User: Which surface does this minibinder cover on its target, a thioesterase domain-containing protein from the Terrabacteria group?

Target sequence: MVAELDEKLARRAMKNVTAQAEMASLRITEAAPGRIAFAIDAPNTVANYHGSVHGGFLATLLEVAAGMVATTLDLNNVALTSAVNFIKRAPVGPLIVRGEVSHAGRSTIVSRCRVEAPDGKLLTEATFTLFVLPPEE

Starting binder: SEELREAEGGPGYEEVREKVRRKARYALWLAERALWDQGNEEAAYELRMLRVAIASGKVPFAEIVRQIRELRRKYRISDEEISALLNKAIDLLQ

Co-folded model of the target and the binder:
């Protein structure tokens, strides 16, 4: 399937990204209702002495992706719970993060999110449950 | 809306259009919540997708108005509160 990049959805989704140096390279590569993908170069500052990216940073990327998915559905949100599985070591350098909605009802949004190596190999996966909030007026 | 028409062709027109989009999305969000509460999940979901379409900026306001009217007809929306919210969104976008 050809990747879809709705530029206005992507700009709106970028509001989920904090202005921290570690996030500076983040660029959205796919944005459509219920689906997001972004690339990022994980810097040495978020890695351990073996060059493996800390799980906390990976979880942060996954939460950002989950929030972006909700934003593509025009849903203000807050995280309620997550389950994160660290499958393979994530090296410093380029990573791909993907999120896709599994459920978006009246009050909850469930998204499956993953961190991949550039070749598509699964490194980390998560399920996030977000709570729907009223829009900011 | 008159605000939209008065701004046409002048400075700040796109800012007024964004303001209209936000207000229309809010009215539709309230209507969507009411539809969820009534158990009309299919109509609620379609209204959500219409809010997404407004947020994208790629769909002309006239087409959004047409789709609101079609949604009202398709799901036979007769609830007074929901109808008022849909009409508010239509008025904002025209």
């Amino acid at each position: 399937m050809v990747a879809e990049l709705d530029e206005k959805l992507a700009r709106r989704a970028m509001k989920n990204v904090t202005a921290q140096a570690e996030m500076a390279s983040l660029r959205i590569t796919e944005a459509a209702p219920g689906r997001i993908a972004f690339a990022i170069d994980a810097p040495n500052t978020v890695a351990n002495y073996h060059g493996s990216v800390h799980g906390g940073f990976l979880a942060t990327l996954l939460e950002v992706a989950a929030g972006m998915v909700a934003t593509t559905l025009d849903l203000n949100n807050v995280a309620l719970t997550s389950a994160v599985n660290f499958i393979k070591r994530a090296p410093v350098g380029p990573l791909i993060v993907r999120g896709e909605v599994s459920h978006a009802g009246r009050s909850t949004i469930v998204s499956r999110c993953r961190v991949e190596a550039p070749d598509g190999k699964l490194l980390t996966e998560a399920t996030f449950t977000l709570f729907v909030l009223p829009p900011e007026e | 809306s008159e605000e939209l028409r008065e701004a046409e062709g002048g400075p700040g027109y796109e800012e007024v259009r964004e303001k209209v989009r936000r207000k229309a999305r809010y009215a539709l969000w309230l209507a969507e919540r009411a539809l969820w509460d009534q158990g009309n999940e299919e109509a609620a979901y379609e209204l959500r997708m219409l809010r997404v379409a407004i947020a994208s900026g790629k769909v002309p306001f006239a087409e959004i108005v047409r789709q609101i009217r079609e949604l009202r007809r398709k799901y036979r929306i007769s609830d007074e509160e929901i109808s008022a919210l849909l009409n508010k969104a239509i008025d904002l976008l025209q």

Reply: Its second and third helices cover a surface made largely of loops. On the target, this includes charged Asp6, Lys8 and Arg12, the stretch from Leu73 to Leu75, the segment from Ala104 to Arg106, and Pro33, Pro134 and Pro135. All structures and binding outcomes here come from computation, with nothing measured.

User: With the best design so far as the reference, what does Arg33Tyr in the binder do?

Reply: It is predicted to destabilize the complex. Both side chains lie against target Arg106 and hydrogen-bond to its backbone. Tyrosine even removes a pairing of positive charges, so the contacts do not explain the loss.

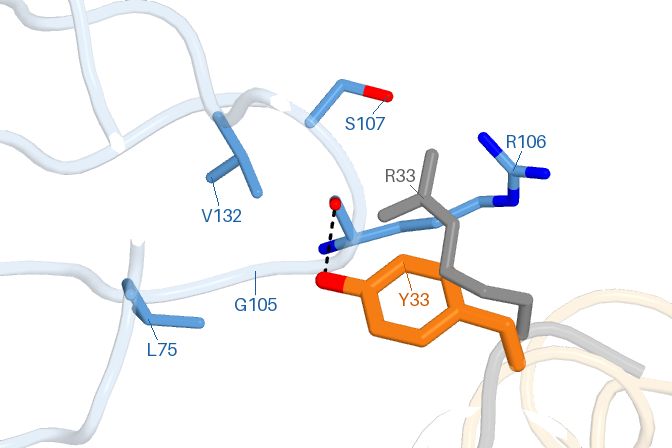
Arg33Tyr near target Gly105 and Arg106, with the old side chain gray, the new one orange and target residues blue. The close-ups each come from a single predicted structure, whose polar contacts are dashed; only those that persist from model to model count as bonds in the text.

User: And Ala55Glu?

Reply: This variant is also predicted to destabilize the complex. Alanine only grazes target Lys8 and Arg12. Glutamate forms a salt bridge with Arg12 but sits near the target's negative Asp74, and binder Glu18 loses its bridge to Lys8. Those costs may outweigh the gain.

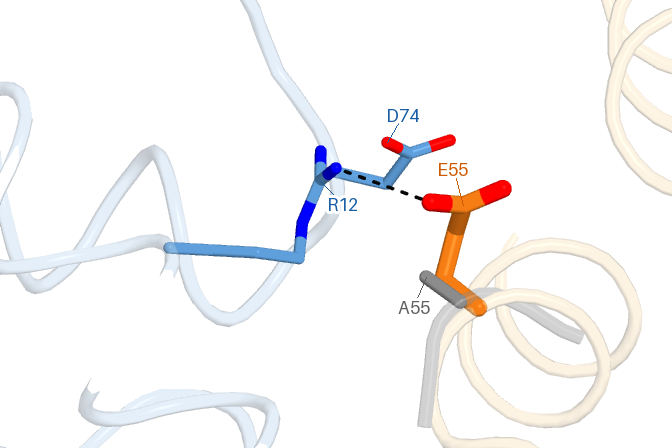
Ala55Glu beside target Arg12 and Asp74.

User: What about Glu14Gln?

Reply: Predicted stability is essentially unchanged. Neither side chain, in helix 2, keeps a lasting contact with the target.

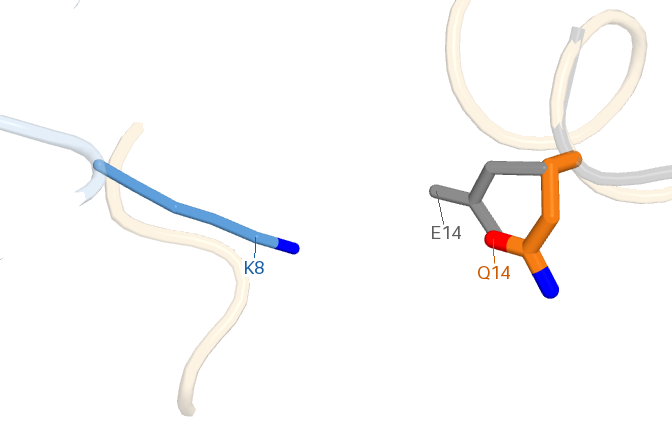
Glu14Gln with target Lys8.

User: How does Trp36Phe fare?

Reply: It is predicted to stabilize the complex and becomes the reference. Phenylalanine covers target Gly105 and Arg106 as tryptophan does, and binder Asp37 now rests against Arg106. The smaller ring may let this loop settle more snugly.

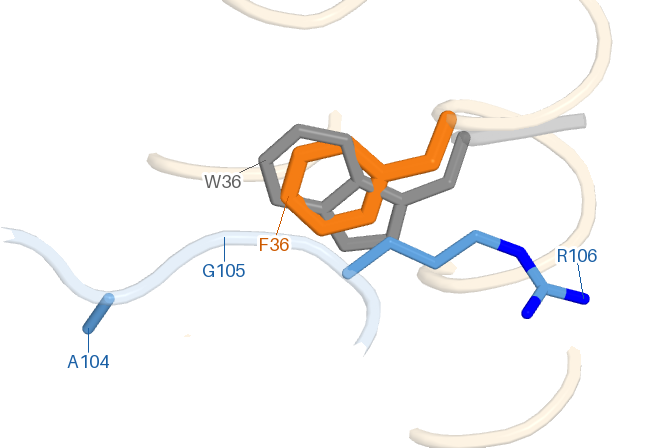
Trp36Phe beside target Ala104, Gly105 and Arg106.

User: What happens with Val52Ala?

Reply: The prediction is a large destabilization. Valine, in helix 3, nestles against target Pro33 and Leu73, whereas alanine reaches only Leu73. Removing the branches probably leaves a gap in a hydrophobic patch.

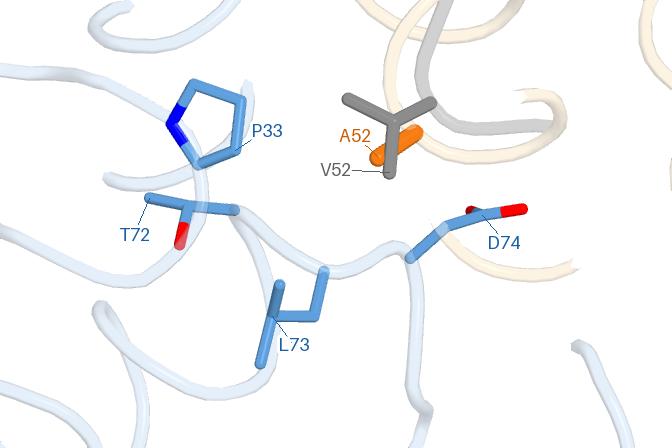
Val52Ala near target Pro33 and Leu73.

User: And Arg48Leu?

Reply: Leucine is predicted to destabilize the complex. Arginine lies along target Leu75 and hydrogen-bonds to the backbone of Ala104 and Gly105. Leucine trades these contacts for one with Leu73, while binder Ala55 gains a backbone hydrogen bond to target Lys8. This variant alone cannot show whether losing arginine or adding leucine is responsible.

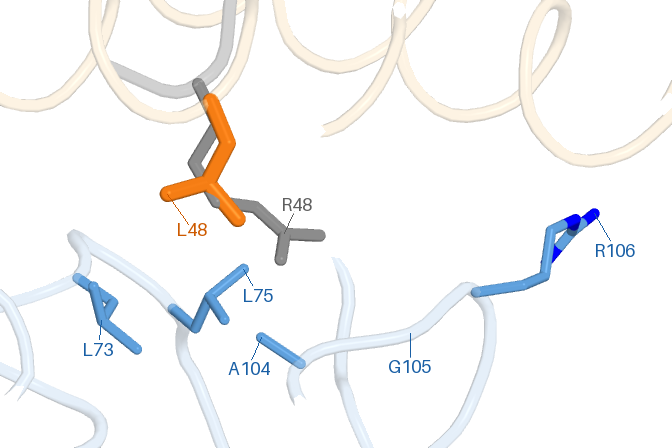
Arg48Leu among target Leu73, Leu75, Ala104 and Gly105.

User: What does Arg51Gly do?

Reply: It is predicted to destabilize the complex greatly. Arginine holds target Asp74 through a salt bridge, a backbone hydrogen bond and close packing, while glycine hardly reaches it. New hydrogen bonds from binder Arg25 and Tyr45 apparently cannot compensate. Glycine may also loosen helix 3.

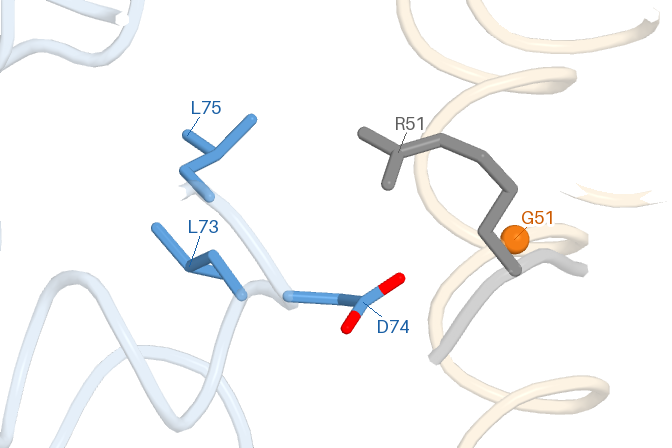
Arg51Gly beside target Leu73, Asp74 and Leu75.

User: How about Phe36Tyr?

Reply: The added hydroxyl is predicted to destabilize the complex. The ring still lies over target Gly105 and Arg106, so no lost contact explains it. Since phenylalanine outperforms both tyrosine and tryptophan, the site may prefer a compact, wholly nonpolar ring.

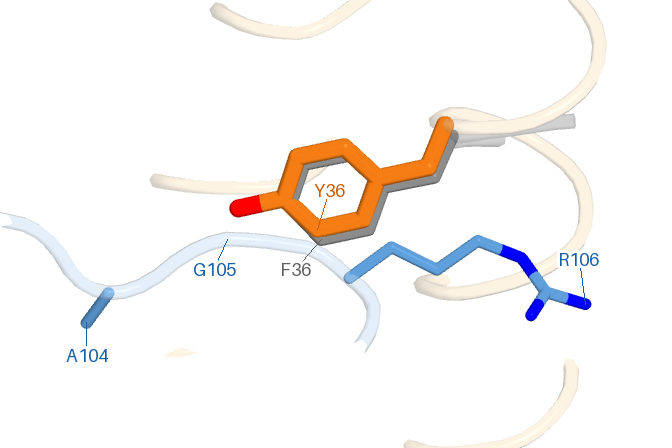
Phe36Tyr near target Gly105 and Arg106.

User: And Arg48Ser?

Reply: Predicted stability stays about level, and the reference keeps arginine. Serine gives up the contacts with target Leu75, Ala104 and Gly105. Elsewhere some packing is lost, but binder Tyr26 reaches target Glu137 and binder Arg51 bonds to the backbone of target Leu73. Arginine thus seems dispensable, suggesting that leucine's penalty comes from its own fit.

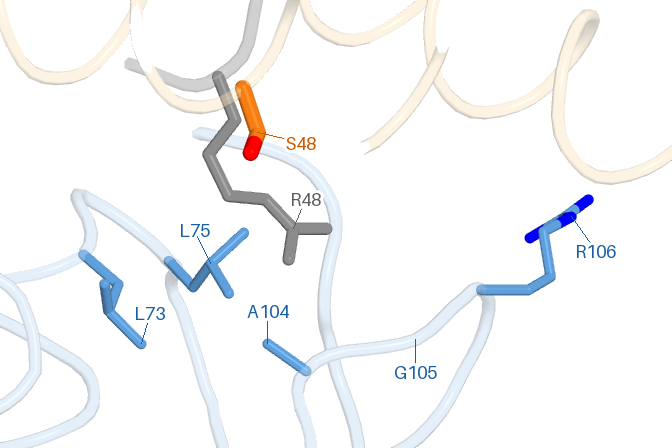
Arg48Ser among target Leu75, Ala104 and Gly105.

User: What comes of Ser56Arg?

Reply: Arginine is predicted to stabilize the complex, making this variant the reference. Serine merely brushes target Asp6 and Lys8. Arginine forms salt bridges with Glu4 and Asp6 and lies against Asp6, Leu9 and Pro33. Its long stem and charged tip plausibly suit a patch that is both greasy and acidic.

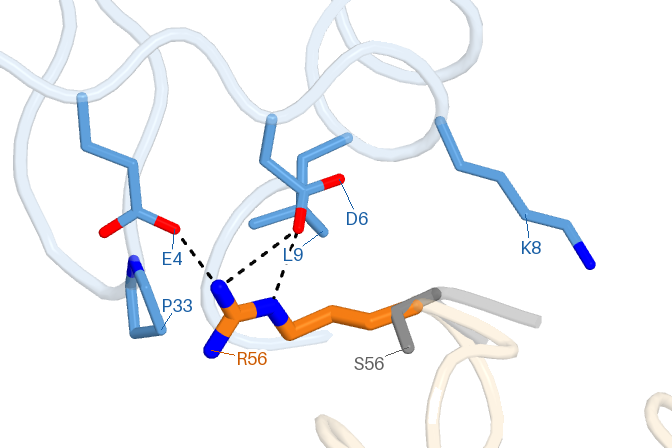
Ser56Arg near target Glu4, Asp6, Leu9 and Pro33.

User: What about Glu18Ala + Arg21Leu + Asp37Gly + Lys58Arg?

Reply: Together they are predicted to destabilize the complex. Salt bridges disappear between binder Glu18 and target Lys8, binder Asp37 and target Arg106, and binder Lys58 and target Asp6. Removing Arg21's positive charge from beside Lys8 apparently does not offset this, though no single mutation can be blamed.

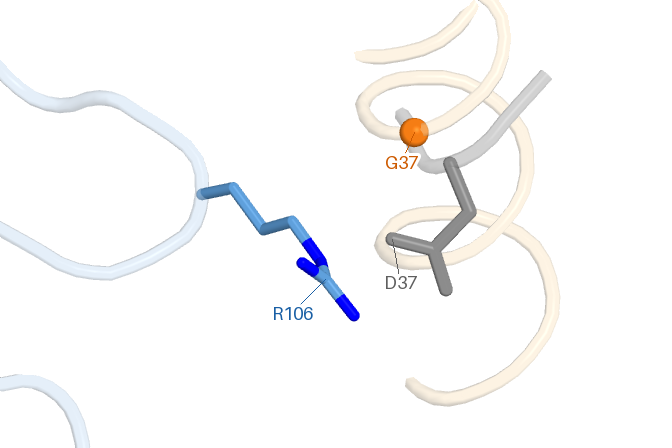
Asp37Gly beside target Arg106.

User: And Ser78Thr?

Reply: It makes no appreciable difference to the predicted complex. This binder loop position lies away from the target with either side chain.

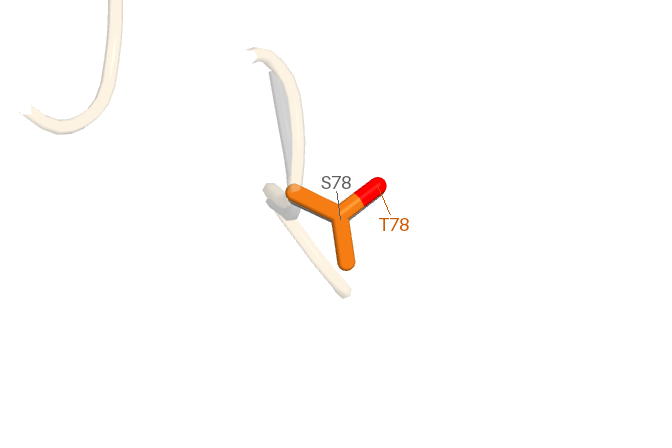
Ser78Thr, with no target residue near enough to show.

User: How does Tyr45Lys compare?

Reply: The complex is predicted to be about as stable as before. Tyrosine skims target His103, Ala104 and Gly105, and lysine skims only Ala104, so there is probably little to lose.

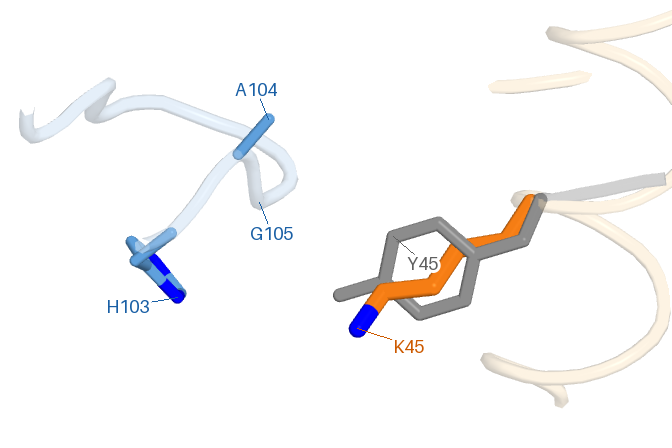
Tyr45Lys near target His103, Ala104 and Gly105.

User: What happens with Tyr26Trp + Glu32Gly + Arg48Leu + Arg56Ser?

Reply: This set is predicted to destabilize the complex severely. The binder cannot be placed reliably, so its new contacts are unknown. In the reference, Tyr26 touches target Pro135, and Glu32 has no lasting partner on the target. The set repeats the unfavorable Arg48Leu and reverses the favorable Ser56Arg, and glycine could weaken helix 2, but the individual shares cannot be separated.

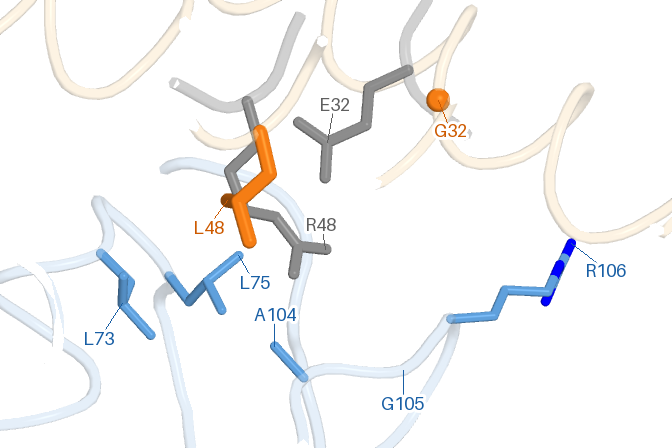
Arg48Leu and Glu32Gly, with target Leu73, Leu75, Ala104, Gly105 and Arg106.

User: And Glu18Lys + Glu41Asp + Ala55Leu + Glu81Arg?

Reply: The combination is predicted to stabilize the complex and becomes the reference. Leu55 keeps alanine's current contact with target Arg12 and adds Asp74. Position 18 loses its salt bridge to target Lys8, and positions 41 and 81 stay off the interface. Binder Arg48 also gains packing against target Ala104, and binder Arg51 a hydrogen bond to the backbone of target Leu73. Leucine filling space without adding charge is a plausible explanation, but no variant isolates it.

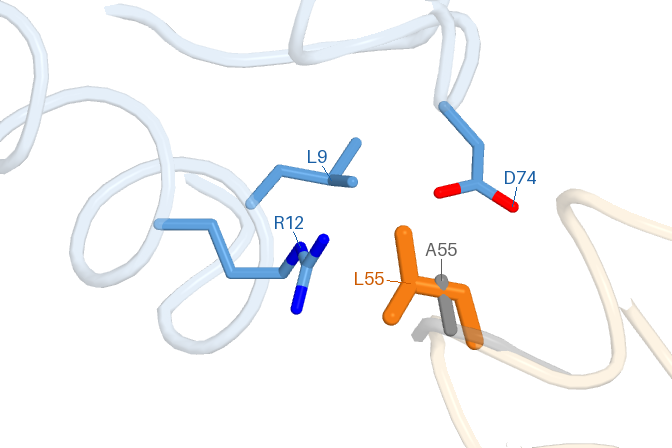
Ala55Leu near target Leu9, Arg12 and Asp74.

User: What does Arg56Lys do?

Reply: It leaves predicted stability much the same, so Arg56 stays. Lysine keeps the salt bridge to target Asp6 and the contact with Leu9, but loses Glu4 and Pro33. Binder Val52 also slips off Pro33. A long, positive side chain reaching Asp6 and Leu9 appears sufficient.

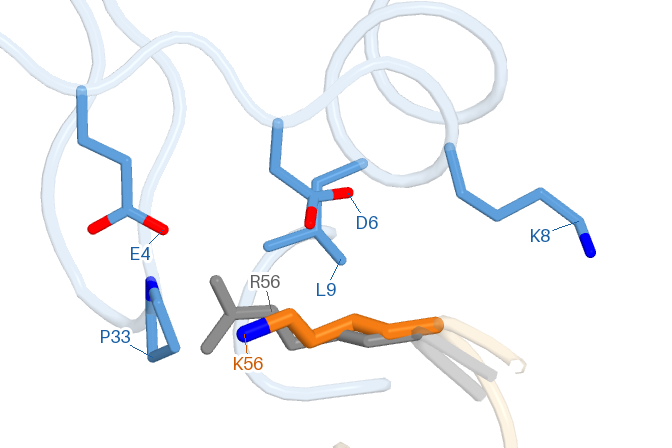
Arg56Lys near target Glu4, Asp6, Leu9 and Pro33.

User: Which design comes out best overall?

Reply: The one carrying Glu18Lys + Trp36Phe + Glu41Asp + Ala55Leu + Ser56Arg + Glu81Arg. It is predicted to form a far more stable complex than the starting binder, with a confidently modelled interface.

Final binder: SEELREAEGGPGYEEVRKKVRRKARYALWLAERALFDQGNDEAAYELRMLRVAILRGKVPFAEIVRQIRELRRKYRISDERISALLNKAIDLLQ

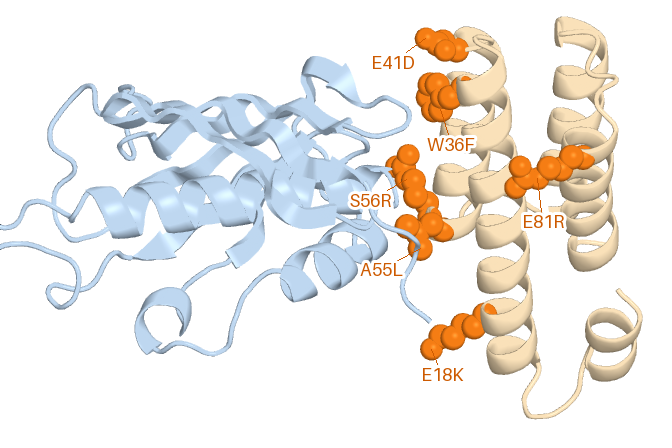
The final complex, with the target pale blue, the binder pale orange and side chains that differ from the start as orange spheres.

User: So what does this target want from a binder?

Reply: The predictions favor a helix 3 with Arg51 holding target Asp74, hydrophobic Val52 against target Pro33 and Leu73, and arginine or lysine at 56 reaching target Asp6 and Leu9. Leucine at 55 belongs to the best design, though its own contribution is uncertain.

On helix 2, they favor Phe36 and Arg33 against the target's Arg106 loop. Binder Asp37 pairs with Arg106, and binder Tyr26 and Trp29 cover target Pro135, but none of these is tested alone. Positions 14, 45 and 78 tolerate the mutations tried, and 48 accepts serine.

The predictions argue most strongly against shrinking binder positions 51 or 52. They also disfavor tyrosine at 33 or 36, leucine at 48, glutamate at 55 and, more tentatively, removing several salt bridges at once.